# An antibody Fv against a cupin barrel, side chain by side chain

A valine on one of the target's strands offers the antibody a small hydrophobic knob, and a heavy-chain tryptophan and leucine both lean on it in the starting design. The target is a Cupin 2 conserved barrel domain-containing protein from Alphaproteobacteria.

Target sequence: MDRQTFEAELKRDGYEVATNTTPGVKVNPEHSHPFDVRAMVVQGAITITSGSETVTYKQGDTWDLARGCLHSESYGPEGAVVLFGRKM

Starting Fv: VH: QVQLVQSGAEVKKPGASVKVSCKASGFTFTSHEMHWVRQAPGQRLEWMGWILTRIGLTIYDAKFQGRVTITRDTSASTAYMELSSLRSEDTAVYYCARTNNKDPESIVWGQGTLVTVSS VL: DIVMTQSPDSLAVSLGERATINCKSSQSLLDEIDERNELAWYQQKPGQPPKLLIYWASTRASGVPDRFSGSGSGTDFTLTISSLQAEDVAVYYCKQSYNQWTFGGGTKVEIK

Modelled complex:
Amino acid sequence: MDRQTFEAELKRDGYEVATNTTPGVKVNPEHSHPFDVRAMVVQGAITITSGSETVTYKQGDTWDLARGCLHSESYGPEGAVVLFGRKM
Amino acid sequence: QVQLVQSGAEVKKPGASVKVSCKASGFTFTSHEMHWVRQAPGQRLEWMGWILTRIGLTIYDAKFQGRVTITRDTSASTAYMELSSLRSEDTAVYYCARTNNKDPESIVWGQGTLVTVSS
Amino acid sequence: DIVMTQSPDSLAVSLGERATINCKSSQSLLDEIDERNELAWYQQKPGQPPKLLIYWASTRASGVPDRFSGSGSGTDFTLTISSLQAEDVAVYYCKQSYNQWTFGGGTKVEIK
């Protein structure tokens, strides 16, 4: 999915839109958010583990995380730029 | 009670290596990051690197890359920091610290280990 | 690499007076997803490991007296001790955790 379309859908659906930049290797251990998240990789890659499932998202890939969903995430040497929406 | 207990003080000659242990208790060892920080006398705190205890992934500060090795033994709930090719400027107190970067208040420090490098 | 610059290097303050310590980072420490600054303040007394005072720039850790407060966002951060007590004589460090860890140079606080 292209970035402009995803961003427009986020705004239409009432999400607060921003970007997050991770410049290189990082590991965020298991956590959750008190808000819903919808996200797209703009650049680089992110690996997310939730339950027993591990998925690597690359440029153009999207995912959703419902509030309270436990997950961990990791970034390789290239890091990632992630366009996301949050919804309370 | 959450605790990190480090091995005792060491005296080393230049060119030697030192390996400091950090034994954890009172929490799930594999659910946290273990960091190593040193402090030379009268100097600032200096981050050396960390290990993700579950999978053994390590990141080192560039200053120590090539001389530092951080490991862990999950069955013993113990992290280790080994520093090689010691010099007099490596004289410092070495600390381990556990944390979760999504829960900063979870930080716990070891008591520190003095390593003295002298000829 | 993120550079942390702390000022002043030392500070002498009369009992009951305000102490103010500044910390600057070479880049923003704001995590956009959680809207939290990855900046902490530590207190260290001689012969002891550091003690966490403030995390996320302004959140006081459990058991830390109300006279300690943190403020700032992005690149500029401040630790304030509103009424200095004798037990507050220590070295204070800021630390970024946005990308790995970097400590500031420390501020030694003494009684004037």

Every structure and binding outcome here is computed, and none comes from an experiment. Antibody residues carry HC or LC, for heavy or light chain, and are numbered sequentially along each chain; residues without a prefix are the target's.

That valine is V27. CDR-H3 sits beside it at N28 and H31, CDR-L3 follows the stretch from T21 to K26, and CDR-L1 reaches over to N20, F35, F84 and R86. Each step is made on, and compared with, the best design so far, which I call the reference.

## The heavy-chain edge and the histidine loop

The first step combines HC I59L with HC K102R. The isoleucine rests on V25, while the lysine lies against N28 and H31. Together they are predicted to diminish binding sharply. The variant has no reliable placement on the target, so there are no contacts to tell us which of these conservative-looking changes does the harm.

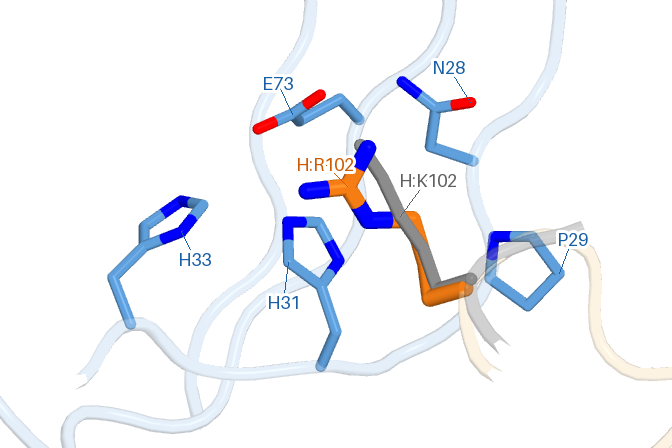
HC K102R near N28, P29, H31 and H33, with the old side chain in gray, the new one in orange and target residues in blue. Throughout, dashed lines are the polar contacts of just the one model drawn; the text goes by what most predictions agree on, which may be fewer bonds.

LC D34L replaces a CDR-L1 aspartate that hydrogen-bonds to H33. It is predicted to boost binding and becomes the reference. The leucine only grazes H33 and F35, but contacts shift elsewhere: HC W50 and HC L52 gain P29 and HC L57 gains V27, while CDR-H3 loses contacts with N28 and LC I33 leaves N20. The benefit may come from this reseating as much as from the leucine itself.

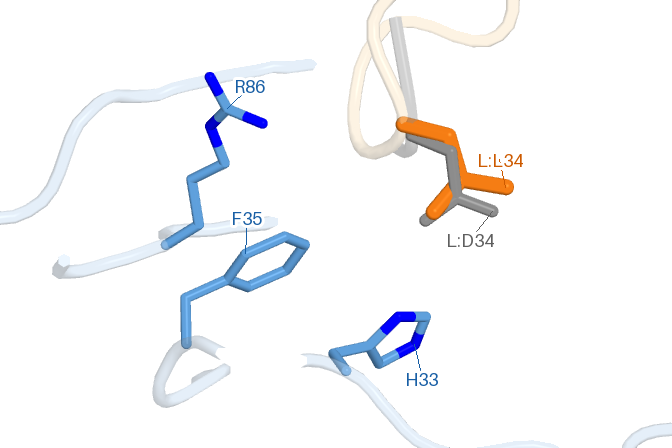
LC D34L beside H33, F35 and R86.

Next, LC L34F enlarges that leucine, and LC N99H replaces a CDR-L3 asparagine resting on P23. Predicted binding is essentially unchanged, so neither is kept. The phenylalanine meets H33, and the histidine covers P23, G24 and K26 and bonds to the V25 backbone. LC E32 loses a hydrogen bond to the T19 backbone. The changes could each be neutral, or they could cancel.

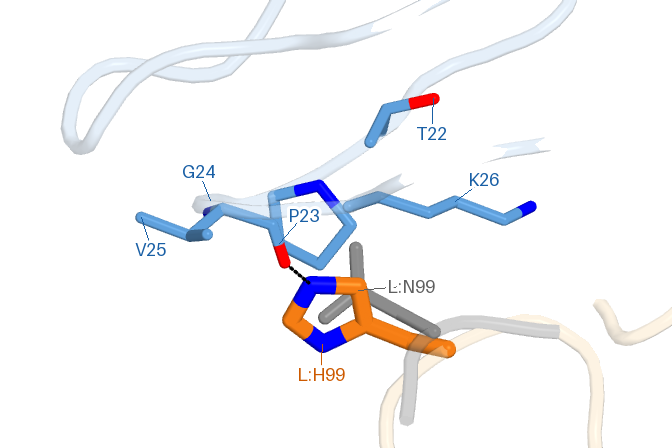
LC N99H along the target segment from T22 to K26.

## The light-chain loops along the target strands

HC W50M and LC Y98K go in together. The tryptophan covers V27 and P29; the tyrosine lies on T21, hydrogen-bonds to its backbone, and uses its own backbone to bond with K26. The pair is predicted to diminish binding greatly, and no dependable complex emerges. Losing a broad aromatic surface from each chain is a plausible cause, though I cannot divide the blame.

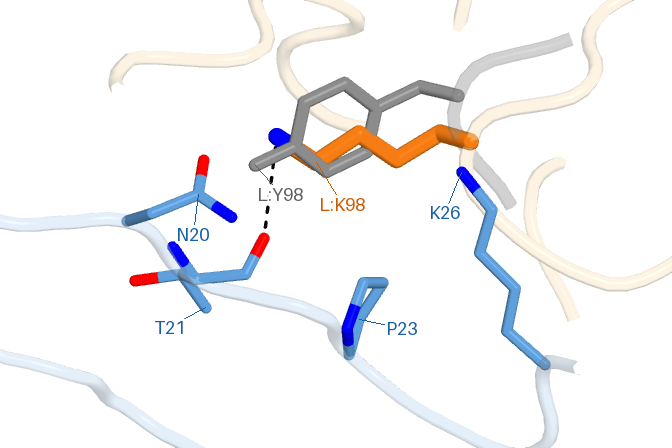
LC Y98K with N20, T21, P23 and K26.

The next step pairs LC Y98E, at the same tyrosine over T21, with LC E35W. The native glutamate forms a salt bridge with R86 but also sits near the like-charged E16. Binding is predicted to diminish steeply, and the Fv cannot be placed with confidence. Any relief from repulsion is presumably outweighed by losing the salt bridge, the tyrosine or both.

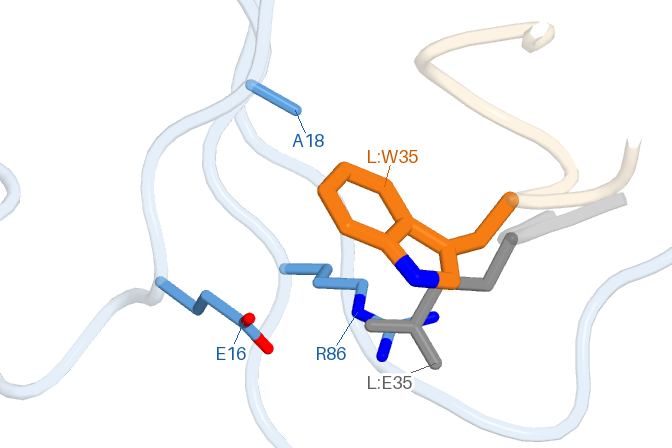
LC E35W near E16, A18 and R86, with the variant laid onto the earlier design's pose.

LC L30Y puts a ring in place of a CDR-L1 leucine that just brushes N20. This is predicted to diminish binding. The tyrosine engages N20 no more than the leucine does, and the bond from LC E32 to T19 disappears. Perhaps this position mainly supports its own loop, where extra bulk is awkward.

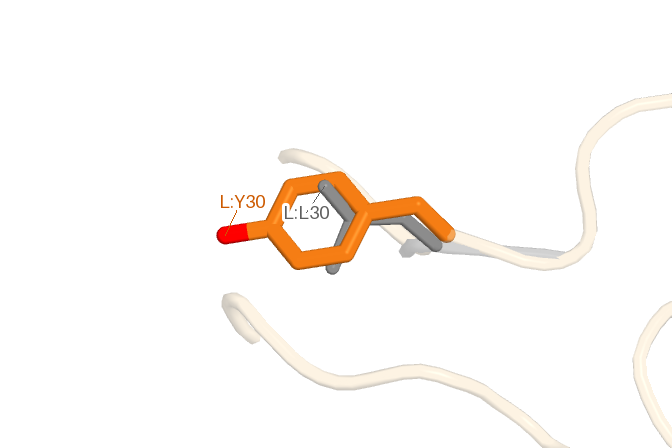
The LC L30Y change in CDR-L1.

LC N99D turns the amide resting on P23 into a carboxylate of nearly the same shape. The swap is predicted to diminish binding strongly. Yet the aspartate keeps P23, reaches K26 and bonds to the G24 backbone. LC E32 loses its T19 bond, but that also happens in the neutral step above. The contacts do not explain the drop; the cost of partly burying a charge is one possibility.

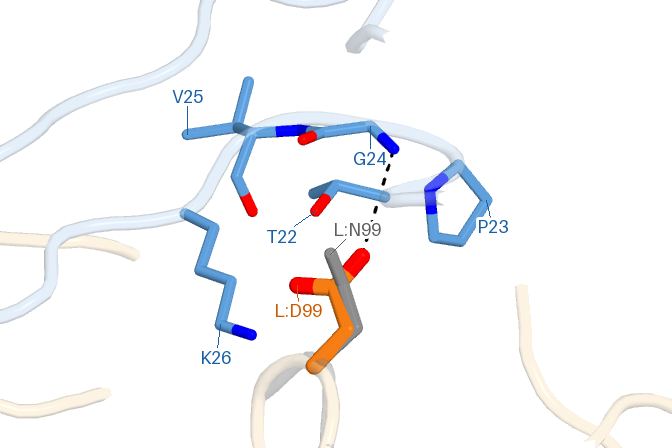
LC N99D beside P23, G24, V25 and K26.

## The valine patch and the loops around it

In CDR-H2, HC I59Y replaces an isoleucine that now spans V25 and V27. Predicted binding is greatly diminished. The tyrosine hardly reaches V25, HC L52 leaves P29, HC L57 leaves V27 and LC Q27 leaves P23, although LC I33 regains N20. A compact branched side chain seems to fit against the valines in a way the long, flat ring cannot.

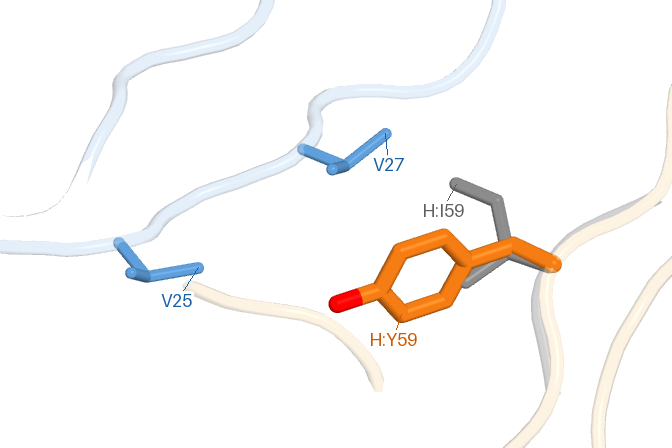
HC I59Y with V25 and V27, the old binder laid onto the new pose.

LC L30P returns to the leucine at the fringe of N20. It is predicted to diminish binding severely, leaving no trustworthy docking. Proline restricts the backbone and removes an amide hydrogen, so it may distort CDR-L1. As with tyrosine here, the result suggests a structural role for the leucine.

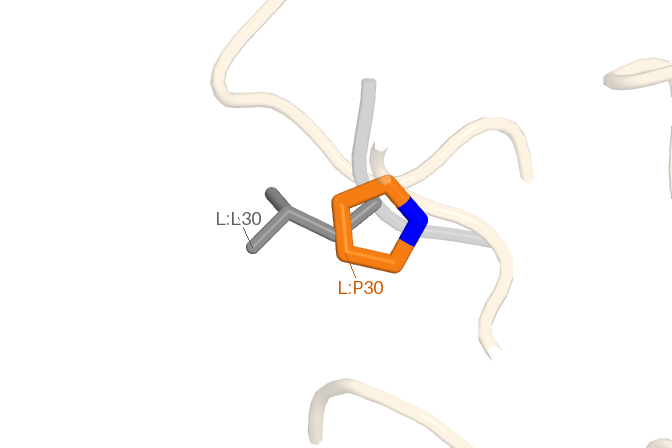
LC L30P, with the variant laid onto the earlier design's pose.

LC Q100Y exchanges a CDR-L3 glutamine that hydrogen-bonds to the V25 backbone. Binding is predicted to diminish markedly, and the orientation of the Fv becomes uncertain. A slender, flexible amide can probably reach that backbone where a rigid phenol has no room.

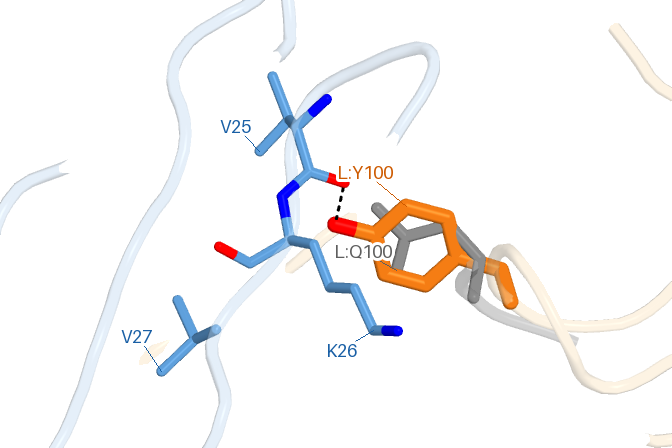
LC Q100Y next to V25, K26 and V27.

HC W50Y and HC L57I alter neighbours on V27, with the tryptophan also touching P29. The combination is predicted to diminish binding heavily, and it yields no convincing complex. Keeping one residue aromatic and the other aliphatic is apparently not enough. I suspect the smaller ring, but this step does not isolate it.

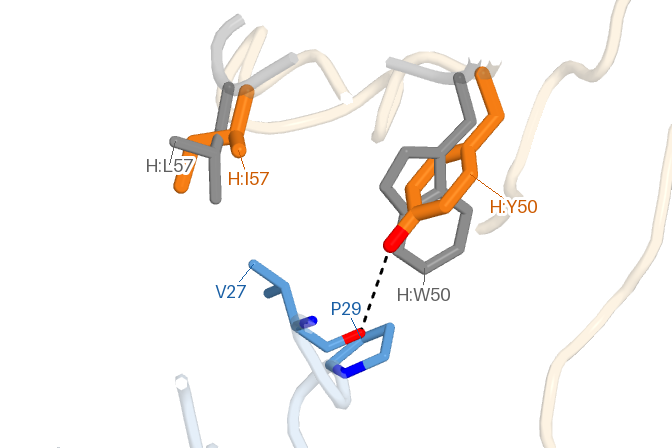
HC W50Y and HC L57I around V27 and P29.

## The light chain at F35 and T21

LC L34W revisits the leucine that skims H33 and F35. The change is predicted to boost binding and is carried into the reference. The indole lies across H33, P34 and F35, while HC N101 loses P29 and LC E32 loses its T19 bond. That row of rings likely suits a broad, flat partner. The earlier phenylalanine, tested alongside another change, settles only on H33.

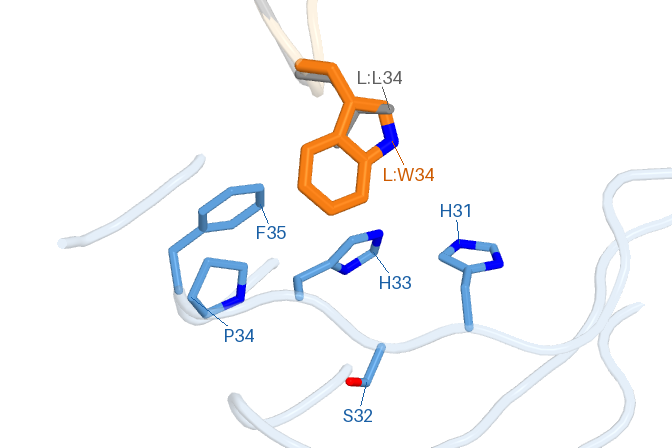
LC L34W against the target loop from H31 to F35.

LC I33F is then combined with LC Y98L. The isoleucine nestles against F35 and F84, with its backbone bonded to R86, and the tyrosine holds T21 and K26. This step is predicted to diminish binding drastically, with no well-defined arrangement of the complex. Crowding at the phenylalanines and loss of the tyrosine's hold on T21 are both candidates.

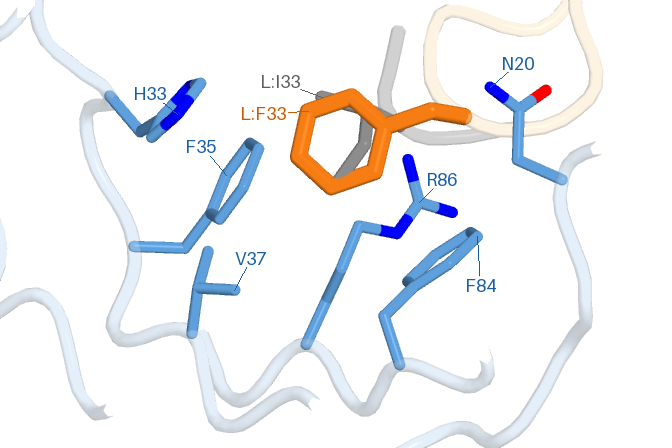
LC I33F among F35, V37, F84 and R86.

LC Y98N changes the tyrosine on T21 by itself. Here predicted binding diminishes by a wide margin. The asparagine keeps the backbone bond to K26 and adds a side-chain bond to it, but T21 is abandoned. LC Q27 also loses T21 and P23, and LC D31 loses N20. New contacts from HC E33 and HC N101 to P29 apparently cannot compensate.

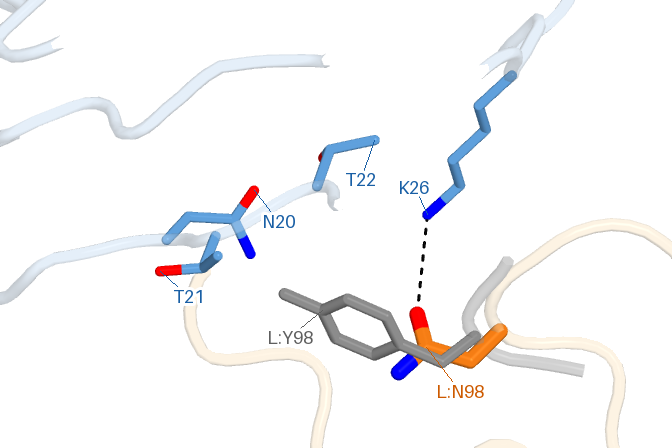
LC Y98N with N20, T21, T22 and K26.

LC Y98Q puts a longer amide in place of the same ring on T21. It too is predicted to diminish binding sharply. Only the backbone bond to K26 remains at this position, and the same gains and losses appear elsewhere. I infer that the tyrosine both grips T21 and helps seat the neighbouring light-chain residues, which neither amide manages.

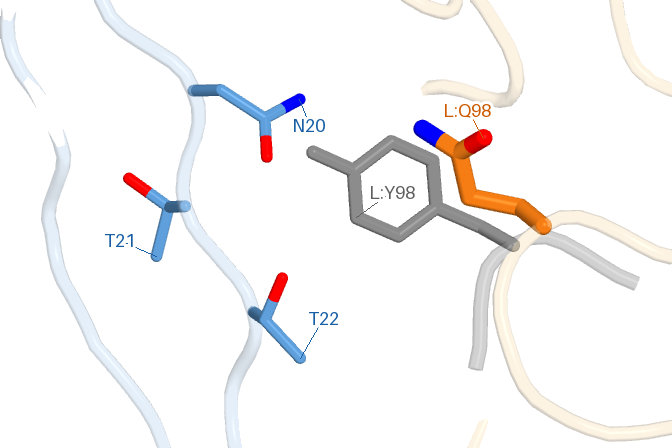
LC Y98Q near N20, T21 and T22.

## Around P23, V27 and P29

HC K102Y comes with LC N99I. By now the lysine has no persistent partner on the target, while the asparagine touches P23 and bonds to the V25 backbone. The pair is predicted to boost binding, and both enter the reference. The tyrosine lies against P29 and H31, hydrogen-bonding to H31 and the P29 backbone, and the isoleucine spreads over P23, G24 and K26. HC N101 regains P29, while LC Q27 lets go of T21 and P23. Better packing at either site could account for the gain.

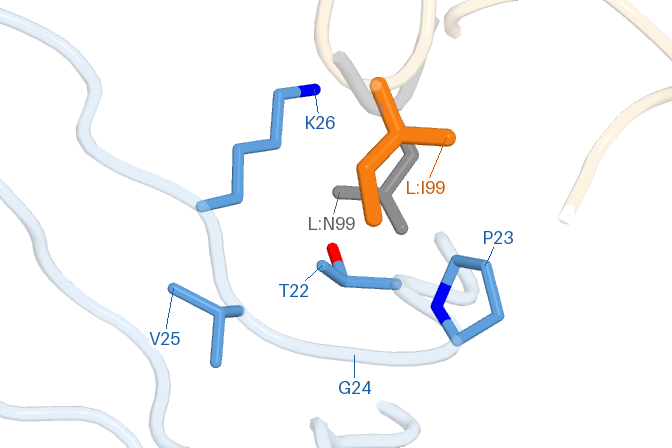
LC N99I against P23, G24, V25 and K26.

HC Y102T trims the new tyrosine on P29 and H31 to a small hydroxyl-bearing residue. Predicted binding holds about level, and the reference keeps its tyrosine. Threonine makes only glancing contact with H31, while HC N101 picks up a bond to the P29 backbone. The ring therefore looks dispensable. The previous gain may owe more to LC N99I or to removing the lysine, though neither is tested alone.

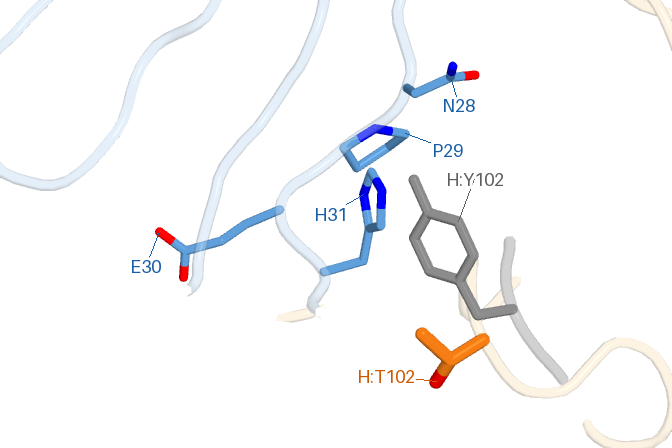
HC Y102T beside N28, P29, E30 and H31.

HC L57D puts a charge in place of a leucine that touches V27. It is predicted to leave binding much as it is, and is not kept. The aspartate finds no lasting partner, and HC W50 also loses V27. The contacts do not explain this tolerance, but the position may be exposed enough for a carboxylate to face water.

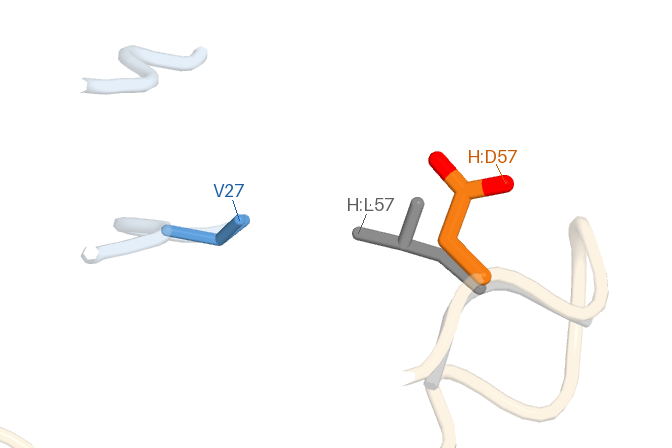
HC L57D next to V27.

## The whole interface

The best design carries LC D34W, reached by way of leucine, along with LC N99I and HC K102Y. Together they are predicted to boost binding greatly over the start, and the interface is modelled with confidence.

Final Fv: VH: QVQLVQSGAEVKKPGASVKVSCKASGFTFTSHEMHWVRQAPGQRLEWMGWILTRIGLTIYDAKFQGRVTITRDTSASTAYMELSSLRSEDTAVYYCARTNNYDPESIVWGQGTLVTVSS VL: DIVMTQSPDSLAVSLGERATINCKSSQSLLDEIWERNELAWYQQKPGQPPKLLIYWASTRASGVPDRFSGSGSGTDFTLTISSLQAEDVAVYYCKQSYIQWTFGGGTKVEIK

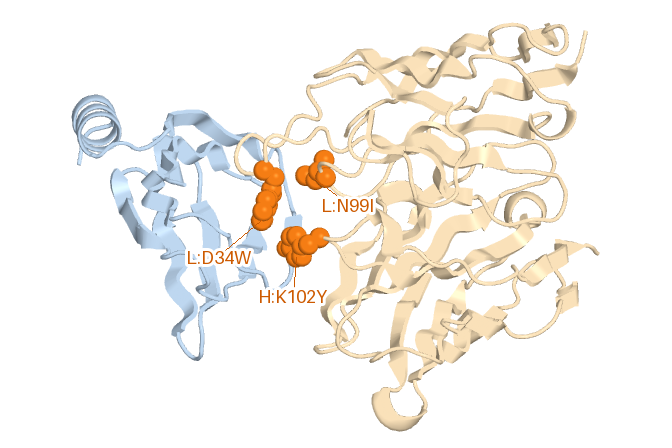
The whole final complex, with the target in pale blue, the binder in pale orange and the side chains that differ from the start as orange spheres.

The predictions favor a binder with aromatic anchors on the light chain: a tyrosine at LC 98 that both covers T21 and bonds to its backbone, and a tryptophan at LC 34 across H33, P34 and F35. They also favor isoleucine at HC 59 against V25 and V27, glutamine at LC 100 for the V25 backbone, and an uncharged residue such as isoleucine at LC 99 over P23. HC W50, LC I33 and the salt bridge from LC E35 to R86 are sensible to keep, though the evidence for them comes only from paired changes.

HC 57 and HC 102 are more forgiving, accepting aspartate and threonine respectively. The changes to avoid, by these predictions, are amides at LC 98, aspartate at LC 99, tyrosine at HC 59 or LC 100, and proline or tyrosine in place of LC L30, which seems to matter even though it scarcely meets the target.